# Side chains at a nanobody interface with a DUF3253 protein

The target was a DUF3253 domain-containing protein.

Target sequence: MSAPATSNMLSNRLITLLRSRHAKNSSSTICPSEVPRGLEKDGEIAPGTWREHMDDVREVVFRLRDEGVLEVLQRGQVVRVPLEDVTGPIRVRLLDSNGREAANDKEV

Starting nanobody sequence: QLQLVESGGGLVQAGGSMRLSCAASYTITGYEMGWHRQAPGKQRELVAKIVGLLTEYDDSVKGRFTISRDNTKNTVYLQMNSLKVEDTAVYYCAADPLTRIGEVYWGQGTQVTVSS

Predicted starting complex, target first:
């Protein structure tokens, strides 16, 4: 990815997909390829080019993992190793932050 | 309920700078945080938003405004440089929980007035 706008497109779509998938089933995961495939289907990137964005999507995914926004899974298990040590397909889902702050939903 | 308190607004001359702060009552890690603004007679519009360190800006403020966050202080900032009269508005902090669609929390707003 060479342009700042393209990076923002990938990040925004990733967050949107994760939020919508979480709303349907909080334990559901997505495949990172759904991000550029969705952009292509919607005409936001050139036809036939979605695979070219996969390295950039992976970087965004692992950055957000390291920042505590989402978790990465392989074969149903959470992946904690650096990006360069991960091989093969991954799944992604939002981390649930409700445990620490949800207690403040009560009447005050 | 999450409370947001904006500060730092006021009167500034065109070309000047101003820094807004939004202090949250709880950790902001699980939120998409943002700044919105509403000029008189206009609809509220997004200015900037941040998730983790990933940022997005309205085209009208790119290169002039910078959103940032300090999770240890539960605070989000908006650094506004090269201010223009058209930046005059009430600026609102917003917190959108990533896992709870439709529960956006808003601050009371802080007035920014840019004079020529």
């Amino acid at each position: 990815m060479s342009a700042p706008a393209t990076s923002n497109m990938l990040s925004n779509r990733l967050i949107t997909l994760l939020r919508s998938r979480h709303a349907k089933n909080s334990s559901s995961t997505i495949c990172p390829s759904e991000v550029p495939r969705g952009l292509e289907k919607d005409g936001e990137i050139a036809p036939g080019t979605w695979r070219e964005h996969m390295d950039d999507v992976r970087e965004v995914v692992f950055r957000l993992r390291d920042e505590g926004v989402l978790e990465v899974l392989q074969r149903g298990q959470v992946v904690r190793v650096p990006l360069e040590d991960v091989t093969g397909p991954i799944r992604v889902r939002l981390l649930d932050s409700n445990g620490r702050e949800a207690a403040n939903d009560k009447e005050v | 309920q999450l409370q947001l308190v904006e500060s730092g607004g006021g009167l500034v001359q065109a070309g000047g700078s101003m820094r807004l702060s939004c202090a949250a009552s709880y950790t902001i890690t699980g939120y998409e945080m943002g700044w919105h603004r509403q000029a008189p007679g206009k609809q509220r519009e997004l200015v900037a938003k941040i998730v983790g360190l990933l940022t997005e800006y309205d085209d009208s403020v790119k290169g002039r405004f910078t959103i940032s966050r300090d999770n240890t202080k539960n605070t989000v900032y908006l650094q506004m440089n090269s201010l223009k009269v058209e930046d005059t508005a009430v600026y609102y902090c917003a917190a959108d929980p990533l896992t709870r669609i439709g529960e956006v929390y808003w601050g009371q707003g802080t007035q920014v007035t840019v004079s020529s």

All structures and outcomes described here were computed predictions, and none was tested by experiment.

## CDR3 and CDR1 around the target's Arg19

The first mutant, isoleucine 101 to tyrosine in CDR3, showed poorer predicted binding than the starting design, which served as the baseline. Ile101 had rested against Arg19, on a helix of the target. With tyrosine, the nanobody could not be placed reliably, so the new contacts were unknown. The ring may have been too bulky for the space.

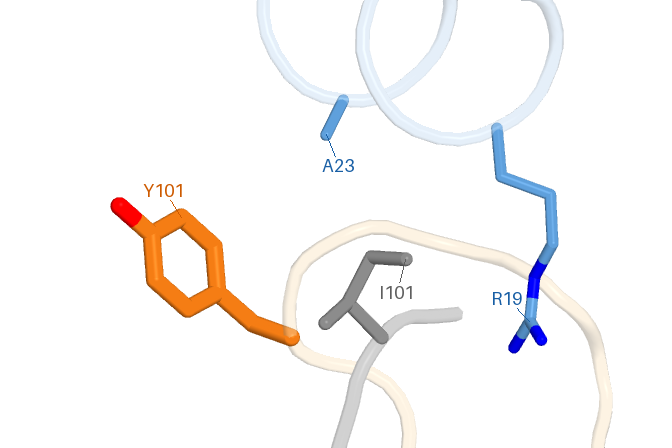
Isoleucine 101 to tyrosine, laid onto the baseline pose, with the old side chain in gray, the new one in orange and target Arg19 and Ala23 in blue. Here and below, any dashes link polar atoms that lie close in one sampled model; the text counts only contacts that most of the models share.

Isoleucine 101 was next changed to leucine, and the prediction was essentially no change in binding. Leucine lay against target Arg19 as isoleucine had, suggesting that either aliphatic shape would serve. The binder's Thr29 also picked up a contact with target Gly68, without evident benefit, and the baseline kept isoleucine.

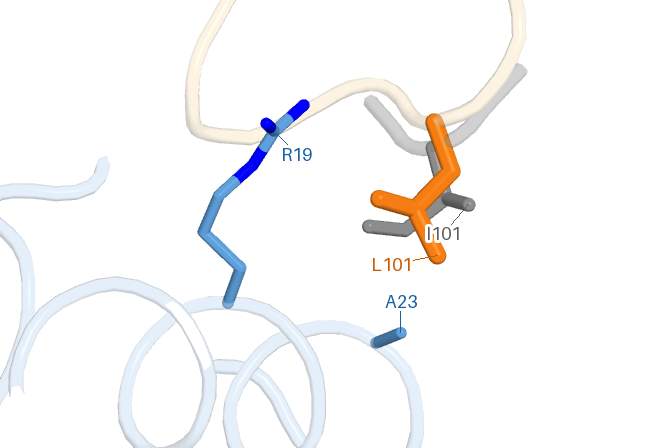
Isoleucine 101 to leucine, beside target Arg19 and Ala23.

The CDR3 mutant arginine 100 to tyrosine was predicted to bind more weakly and was set aside. Arg100 had only grazed target Asn98, and the mutant gave no dependable pose, so the contacts did not explain the loss.

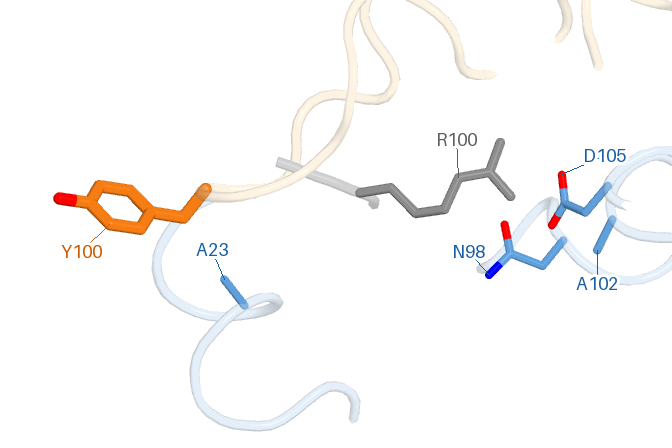
Arginine 100 to tyrosine, overlaid on the baseline pose near target Ala23, Asn98, Ala102 and Asp105.

For glutamate 32 to arginine, in CDR1, the computed change in binding was a decrease. Glu32 had sat just within reach of target Ile15 and Arg19. No trustworthy complex emerged, but reversing the charge so near Arg19 could plausibly have introduced repulsion. Glutamate stayed.

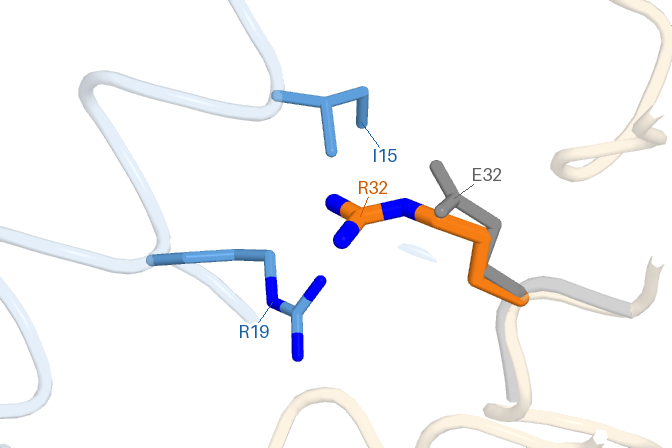
Glutamate 32 to arginine, superposed on the baseline pose with target Ile15 and Arg19.

## CDR2 and the target's Glu67

Predicted affinity fell relative to the baseline after two CDR2 mutations, lysine 49 to leucine and leucine 53 to asparagine. Lys49 had made only glancing contact with target Asn12, whereas Leu53 had leaned on target Glu67 and formed a backbone hydrogen bond with it. The mutant's placement was uncertain, and neither mutation could be blamed alone. Both were dropped.

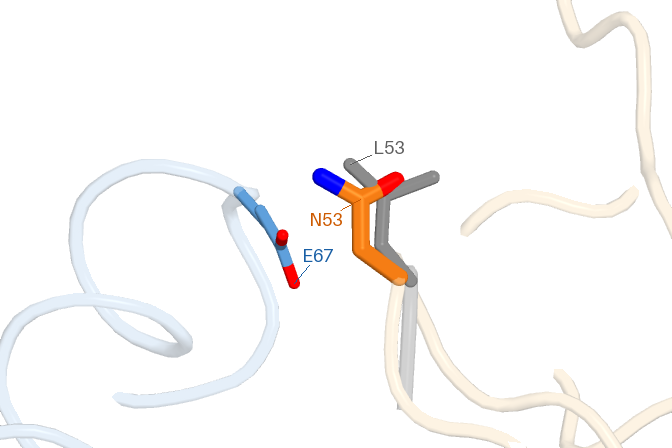
Leucine 53 to asparagine, laid onto the baseline pose beside target Glu67.

When glycine 52 to arginine in CDR2 and aspartate 96 to tryptophan in CDR3 were introduced together, modelled binding was weakened. Gly52 had lightly touched target Glu67 and Val69, and the binder's Asp96 had formed a salt bridge with target Arg19. Tryptophan could not supply that charge, and arginine may have crowded the site, although no reliable pose was available to check. The baseline stood.

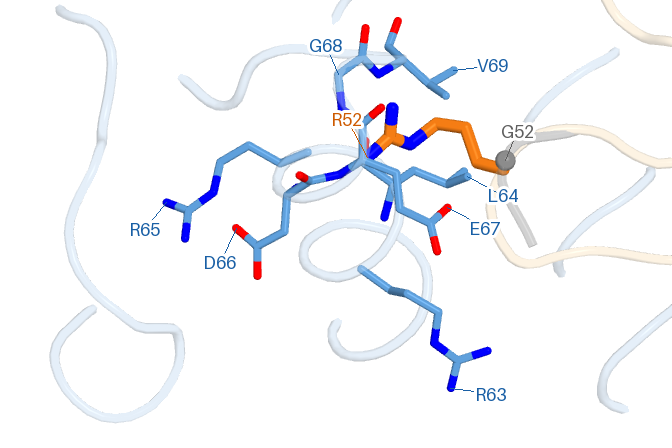
Glycine 52 to arginine, overlaid on the baseline pose along target Arg63 through Val69.

The leucine 53 to serine mutant showed far better predicted binding and became the baseline. The backbone hydrogen bond to target Glu67 survived, and the serine hydroxyl added its own hydrogen bond to that helical residue. A small polar donor probably suited the carboxylate better than a hydrocarbon had. Next door, the binder's Leu54 gained a contact with target Val60, which may also have helped.

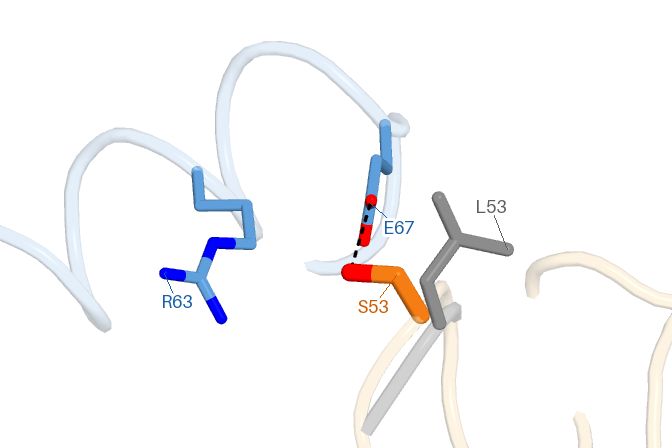
Leucine 53 to serine, with target Arg63 and Glu67.

## The CDR3 and CDR2 contact patches

Two changes were made to CDR3 of the Ser53 baseline, leucine 98 to glutamate and arginine 100 to threonine, and the predicted outcome was a steep decline in binding. Leu98 had nestled against target Arg19 and the strand residue Leu94, with a backbone hydrogen bond to Arg19, while Arg100 was peripheral. The mutant had no convincing pose and was discarded. Placing a charge in that packed site was a likely cost, though the mutations were not separated.

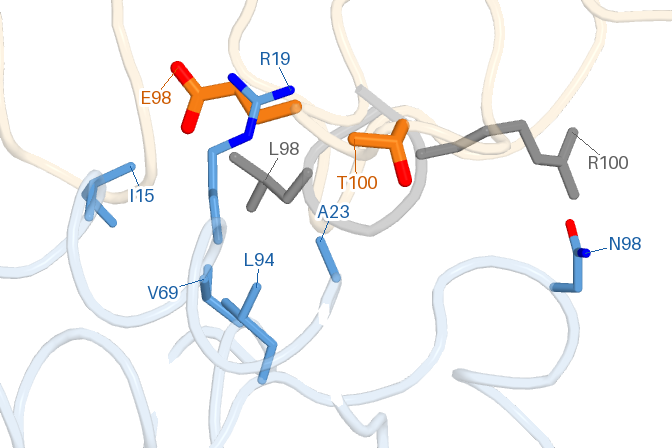
Leucine 98 to glutamate and arginine 100 to threonine on the baseline pose, with target Ile15, Arg19, Leu94 and Asn98.

The mutant combining glycine 52 to histidine with threonine 99 to lysine was expected to bind far more weakly. In CDR3, Thr99 had touched target His22 and Leu94 and hydrogen-bonded to target Ser97. A long, charged lysine might have fitted that niche poorly, or histidine might have lacked room at position 52. The uncertain structure could not distinguish these, and neither mutation was kept.

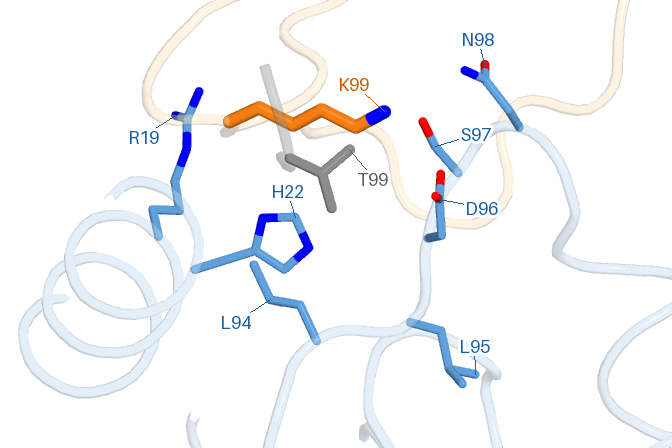
Threonine 99 to lysine, superposed on the baseline pose near target His22, Leu94 and Ser97.

For leucine 98 to glycine with isoleucine 101 to phenylalanine, the computed change in binding was a large decrease. Glycine removed the side chain that had met target Arg19 and Leu94, while phenylalanine put a ring where Ile101 had met Arg19. Lost packing and added bulk could both have contributed, but the complex was poorly defined. The pair was rejected.

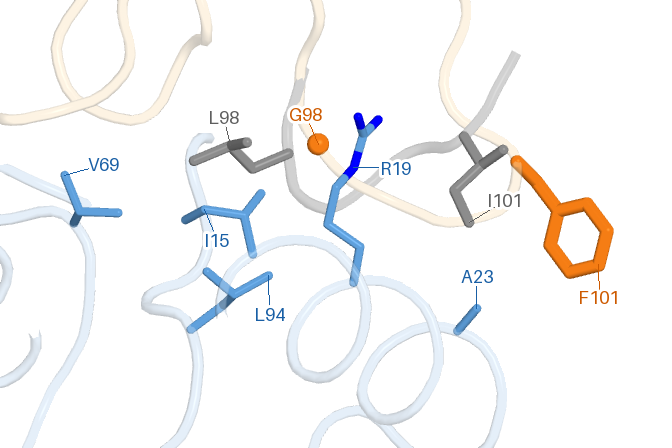
Leucine 98 to glycine and isoleucine 101 to phenylalanine on the baseline pose, with target Ile15, Arg19, Ala23 and Leu94.

Predicted affinity dropped sharply following serine 53 to aspartate and threonine 55 to leucine, both in CDR2. Asp53 lay against target Arg63 and formed a salt bridge with it, but lost serine's hydrogen bonds to target Glu67 and brought a like charge close to that residue. Leu55, like threonine, only brushed target Asn8. Even a further salt bridge, from the binder's Arg69 to Glu67, did not compensate. The contacts pointed to position 53 without isolating it, and the baseline was retained.

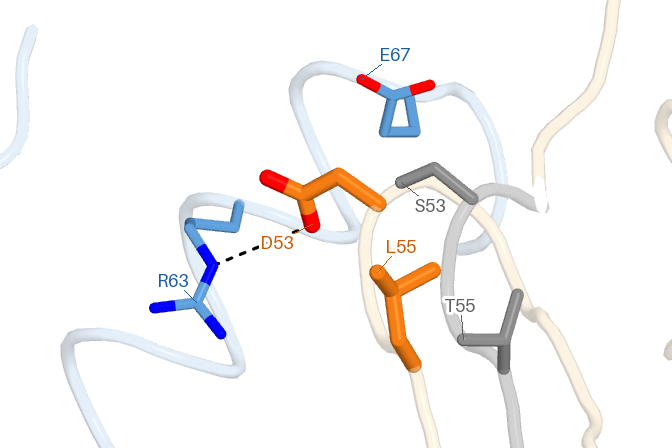
Serine 53 to aspartate and threonine 55 to leucine, with target Arg63 and Glu67.

When isoleucine 101 to aspartate was introduced, modelled binding was greatly weakened, so isoleucine remained. An acid near target Arg19 might have looked attractive, yet no credible pose resulted. Taken with the leucine and tyrosine mutants, this suggested that the position needed a moderately sized nonpolar side chain, perhaps to cover the arginine's hydrocarbon stem.

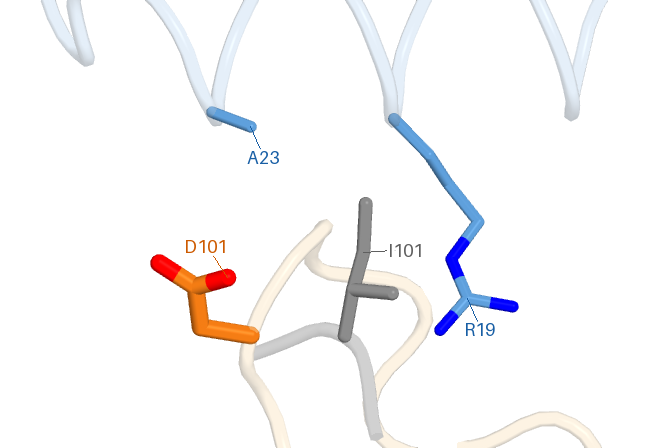
Isoleucine 101 to aspartate, laid onto the baseline pose beside target Arg19 and Ala23.

The CDR2 mutant leucine 54 to phenylalanine showed better predicted binding and became the baseline, with Ser53 carried along. Leucine had contacted target Ser11, Val60 and Leu64. Phenylalanine kept those partners and reached target Ser7 and Arg63 as well, so the broad ring seemed to fill the space between these helical segments more completely. The binder's Val51 also recovered a contact with target Ile15 seen in the starting design.

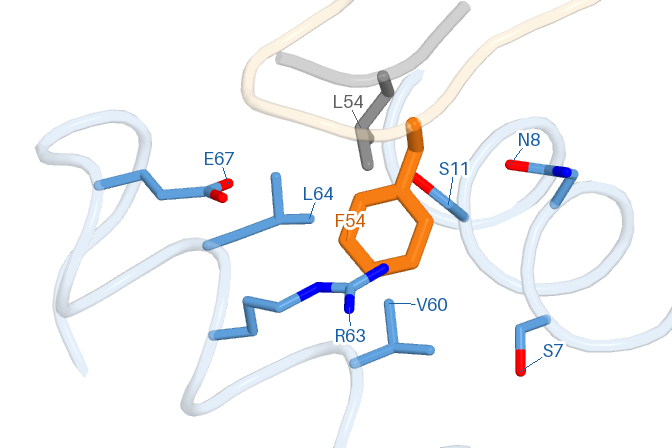
Leucine 54 to phenylalanine, among target Ser7, Ser11, Val60, Arg63 and Leu64.

The mutant pairing glycine 52 to glutamate with leucine 98 to phenylalanine was predicted to bind far more weakly and was not kept. It could not be positioned with any certainty. Glutamate would have placed an acid near target Glu67, and phenylalanine may have fitted badly in leucine's place against target Arg19 and Leu94. Either could have accounted for the loss.

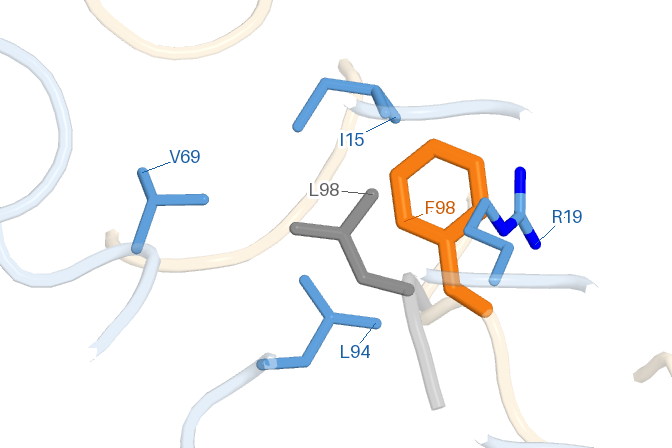
Leucine 98 to phenylalanine, overlaid on the baseline pose with target Ile15, Arg19, Val69 and Leu94.

## The CDR1 rim and the target's Asn8 and Asn12

Threonine 27 was changed to serine in CDR1, and predicted binding stayed about the same. Neither residue held a lasting contact with the target, so losing a methyl group presumably mattered little. The baseline kept threonine.

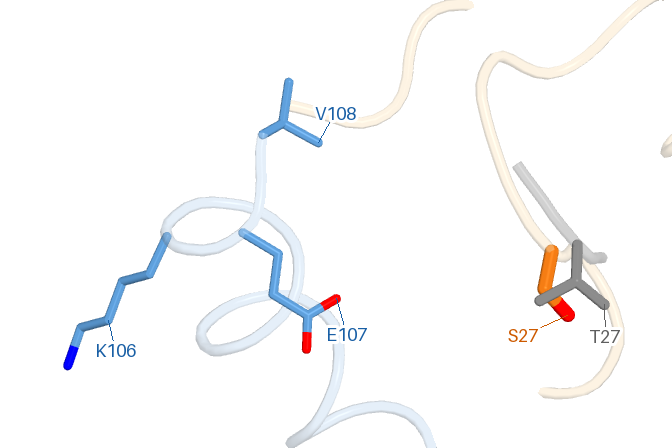
Threonine 27 to serine, with target Lys106, Glu107 and Val108.

For threonine 55 to tyrosine with glutamate 56 to aspartate, the computed change in binding was an increase, and both CDR2 mutations entered the baseline. Thr55 had by then formed a backbone hydrogen bond with target Asn8; tyrosine preserved it and also packed against that residue. The shorter Asp56 maintained glutamate's hydrogen bond to target Asn12. Added packing or a less flexible hydrogen-bonding side chain could have helped, but neither mutation was tried alone.

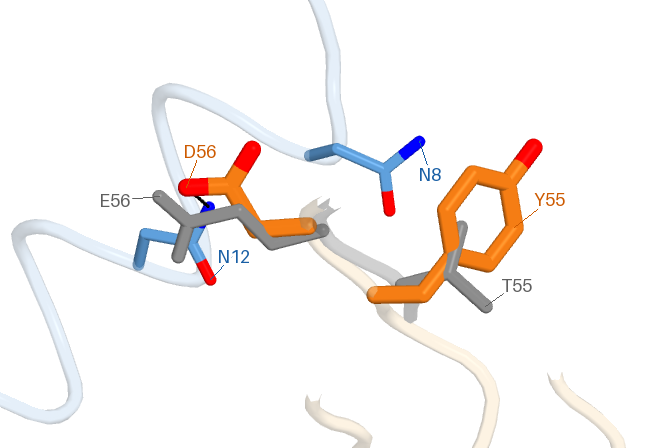
Threonine 55 to tyrosine and glutamate 56 to aspartate, with target Asn8 and Asn12.

## Around the target's Arg19, Leu94 and Leu95

Predicted affinity decreased following aspartate 96 to tryptophan, this time made alone in the binder. The salt bridge to target Arg19 disappeared, and the indole scarcely reached the arginine. The charge pair therefore appeared to contribute something that bulk could not replace, and aspartate was retained.

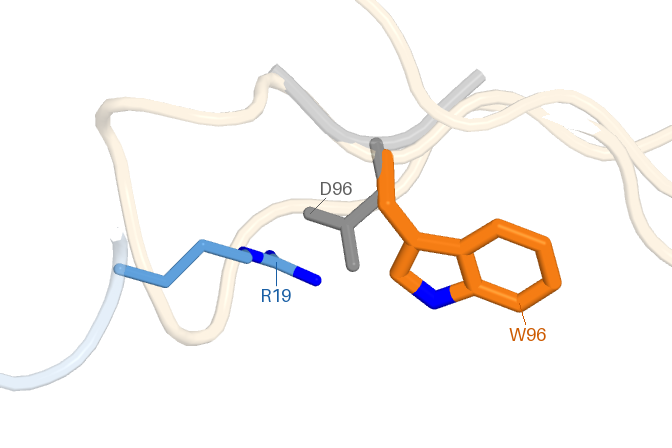
Binder aspartate 96 to tryptophan, beside target Arg19.

When leucine 98 to tyrosine was introduced, modelled binding was much weakened. Tyrosine packed against target Ile15, Arg19 and Leu94, but the nanobody shifted, and the backbone hydrogen bond at position 98 moved from target Arg19 to His22. The binder's Glu32 gained a salt bridge to Arg19, and its Arg100 met His22. In exchange, its Pro97 lost a backbone hydrogen bond to Arg19, its Thr99 left His22, and its Thr29 lost a contact with target Gly68. The larger ring apparently displaced a better arrangement, and leucine stayed.

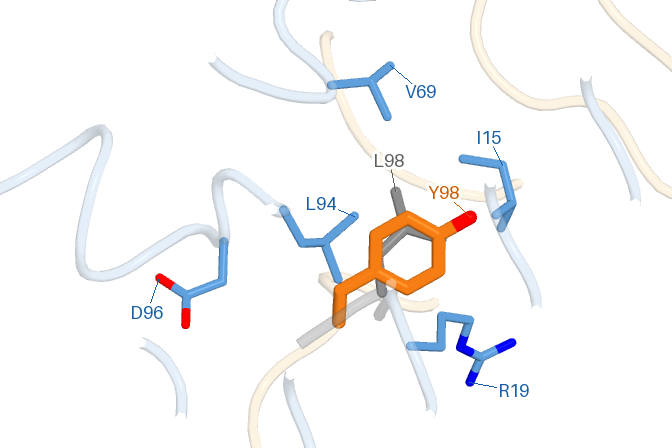
Leucine 98 to tyrosine, among target Ile15, Arg19, Val69, Leu94 and Asp96.

The CDR1 mutant with tyrosine 26 to glycine and glycine 30 to glutamine showed essentially unchanged predicted binding and was not adopted. Position 26 had no persistent target contact in either form. Gln30 reached Leu95 in a target loop, which glycine had not, while the binder's Thr29 lost its contact with target Gly68. These changes may have cancelled, or both may have been unimportant.

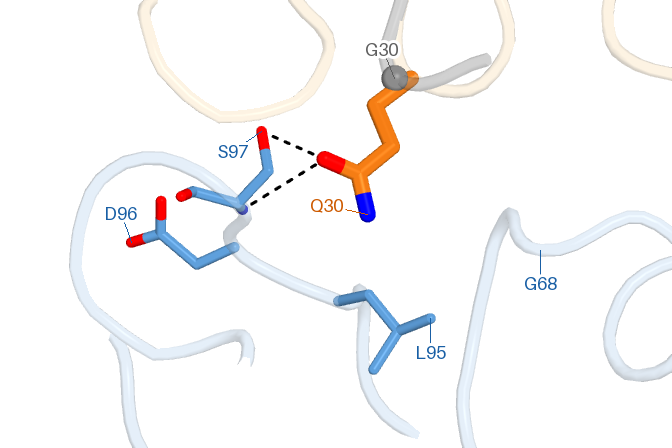
Glycine 30 to glutamine, with target Gly68, Leu95, Asp96 and Ser97.

## The interface as a whole

The best design of the series carried leucine 53 to serine, leucine 54 to phenylalanine, threonine 55 to tyrosine and glutamate 56 to aspartate, all in CDR2. It was predicted to bind far better than the starting design, with a confidently modelled interface.

Final nanobody sequence: QLQLVESGGGLVQAGGSMRLSCAASYTITGYEMGWHRQAPGKQRELVAKIVGSFYDYDDSVKGRFTISRDNTKNTVYLQMNSLKVEDTAVYYCAADPLTRIGEVYWGQGTQVTVSS

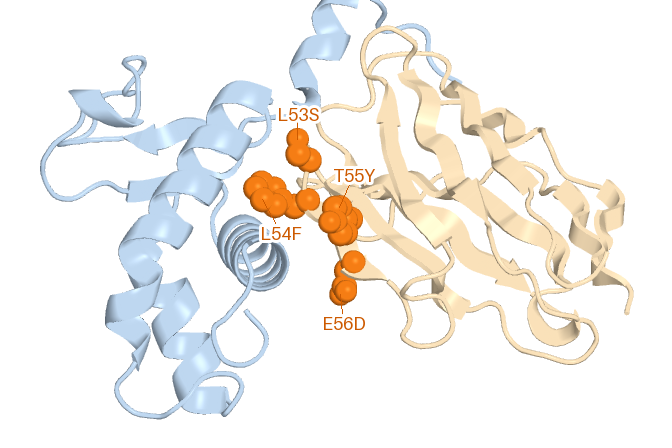
The whole final complex, with the target in pale blue, the binder in pale orange and the side chains that differ from the start as orange spheres.

In CDR2, the predictions favored a small, neutral hydrogen-bond donor at position 53 facing target Glu67, and an aromatic ring at 54 against target Ser7, Asn8, Ser11, Val60, Arg63 and Leu64. Tyr55 and Asp56 were favored as a pair, facing target Asn8 and Asn12. The binder's Val51, never varied, supplied nonpolar contact with target Ile15 and Val69.

In CDR3, they favored preserving the arrangement around target Arg19: an acid at binder position 96, backbone hydrogen bonds from Pro97 and Leu98, and a leucine side chain at 98 reaching target Leu94. The binder's Thr99 lay against target His22 and Leu94. Position 101 did best with isoleucine or leucine, although its partner in the final model was target Ala23 rather than Arg19.

The predictions argued against tyrosine at binder positions 98, 100 or 101, tryptophan at 96, aspartate at 101 and arginine at 32. Replacing Gly52 or putting an acid at 53 also looked risky, though these were tried only alongside other mutations. The CDR1 changes at 26, 27 and 30 made little difference, and new salt bridges did not rescue mutants that gave up the hydrogen bonds to target Glu67 or Arg19.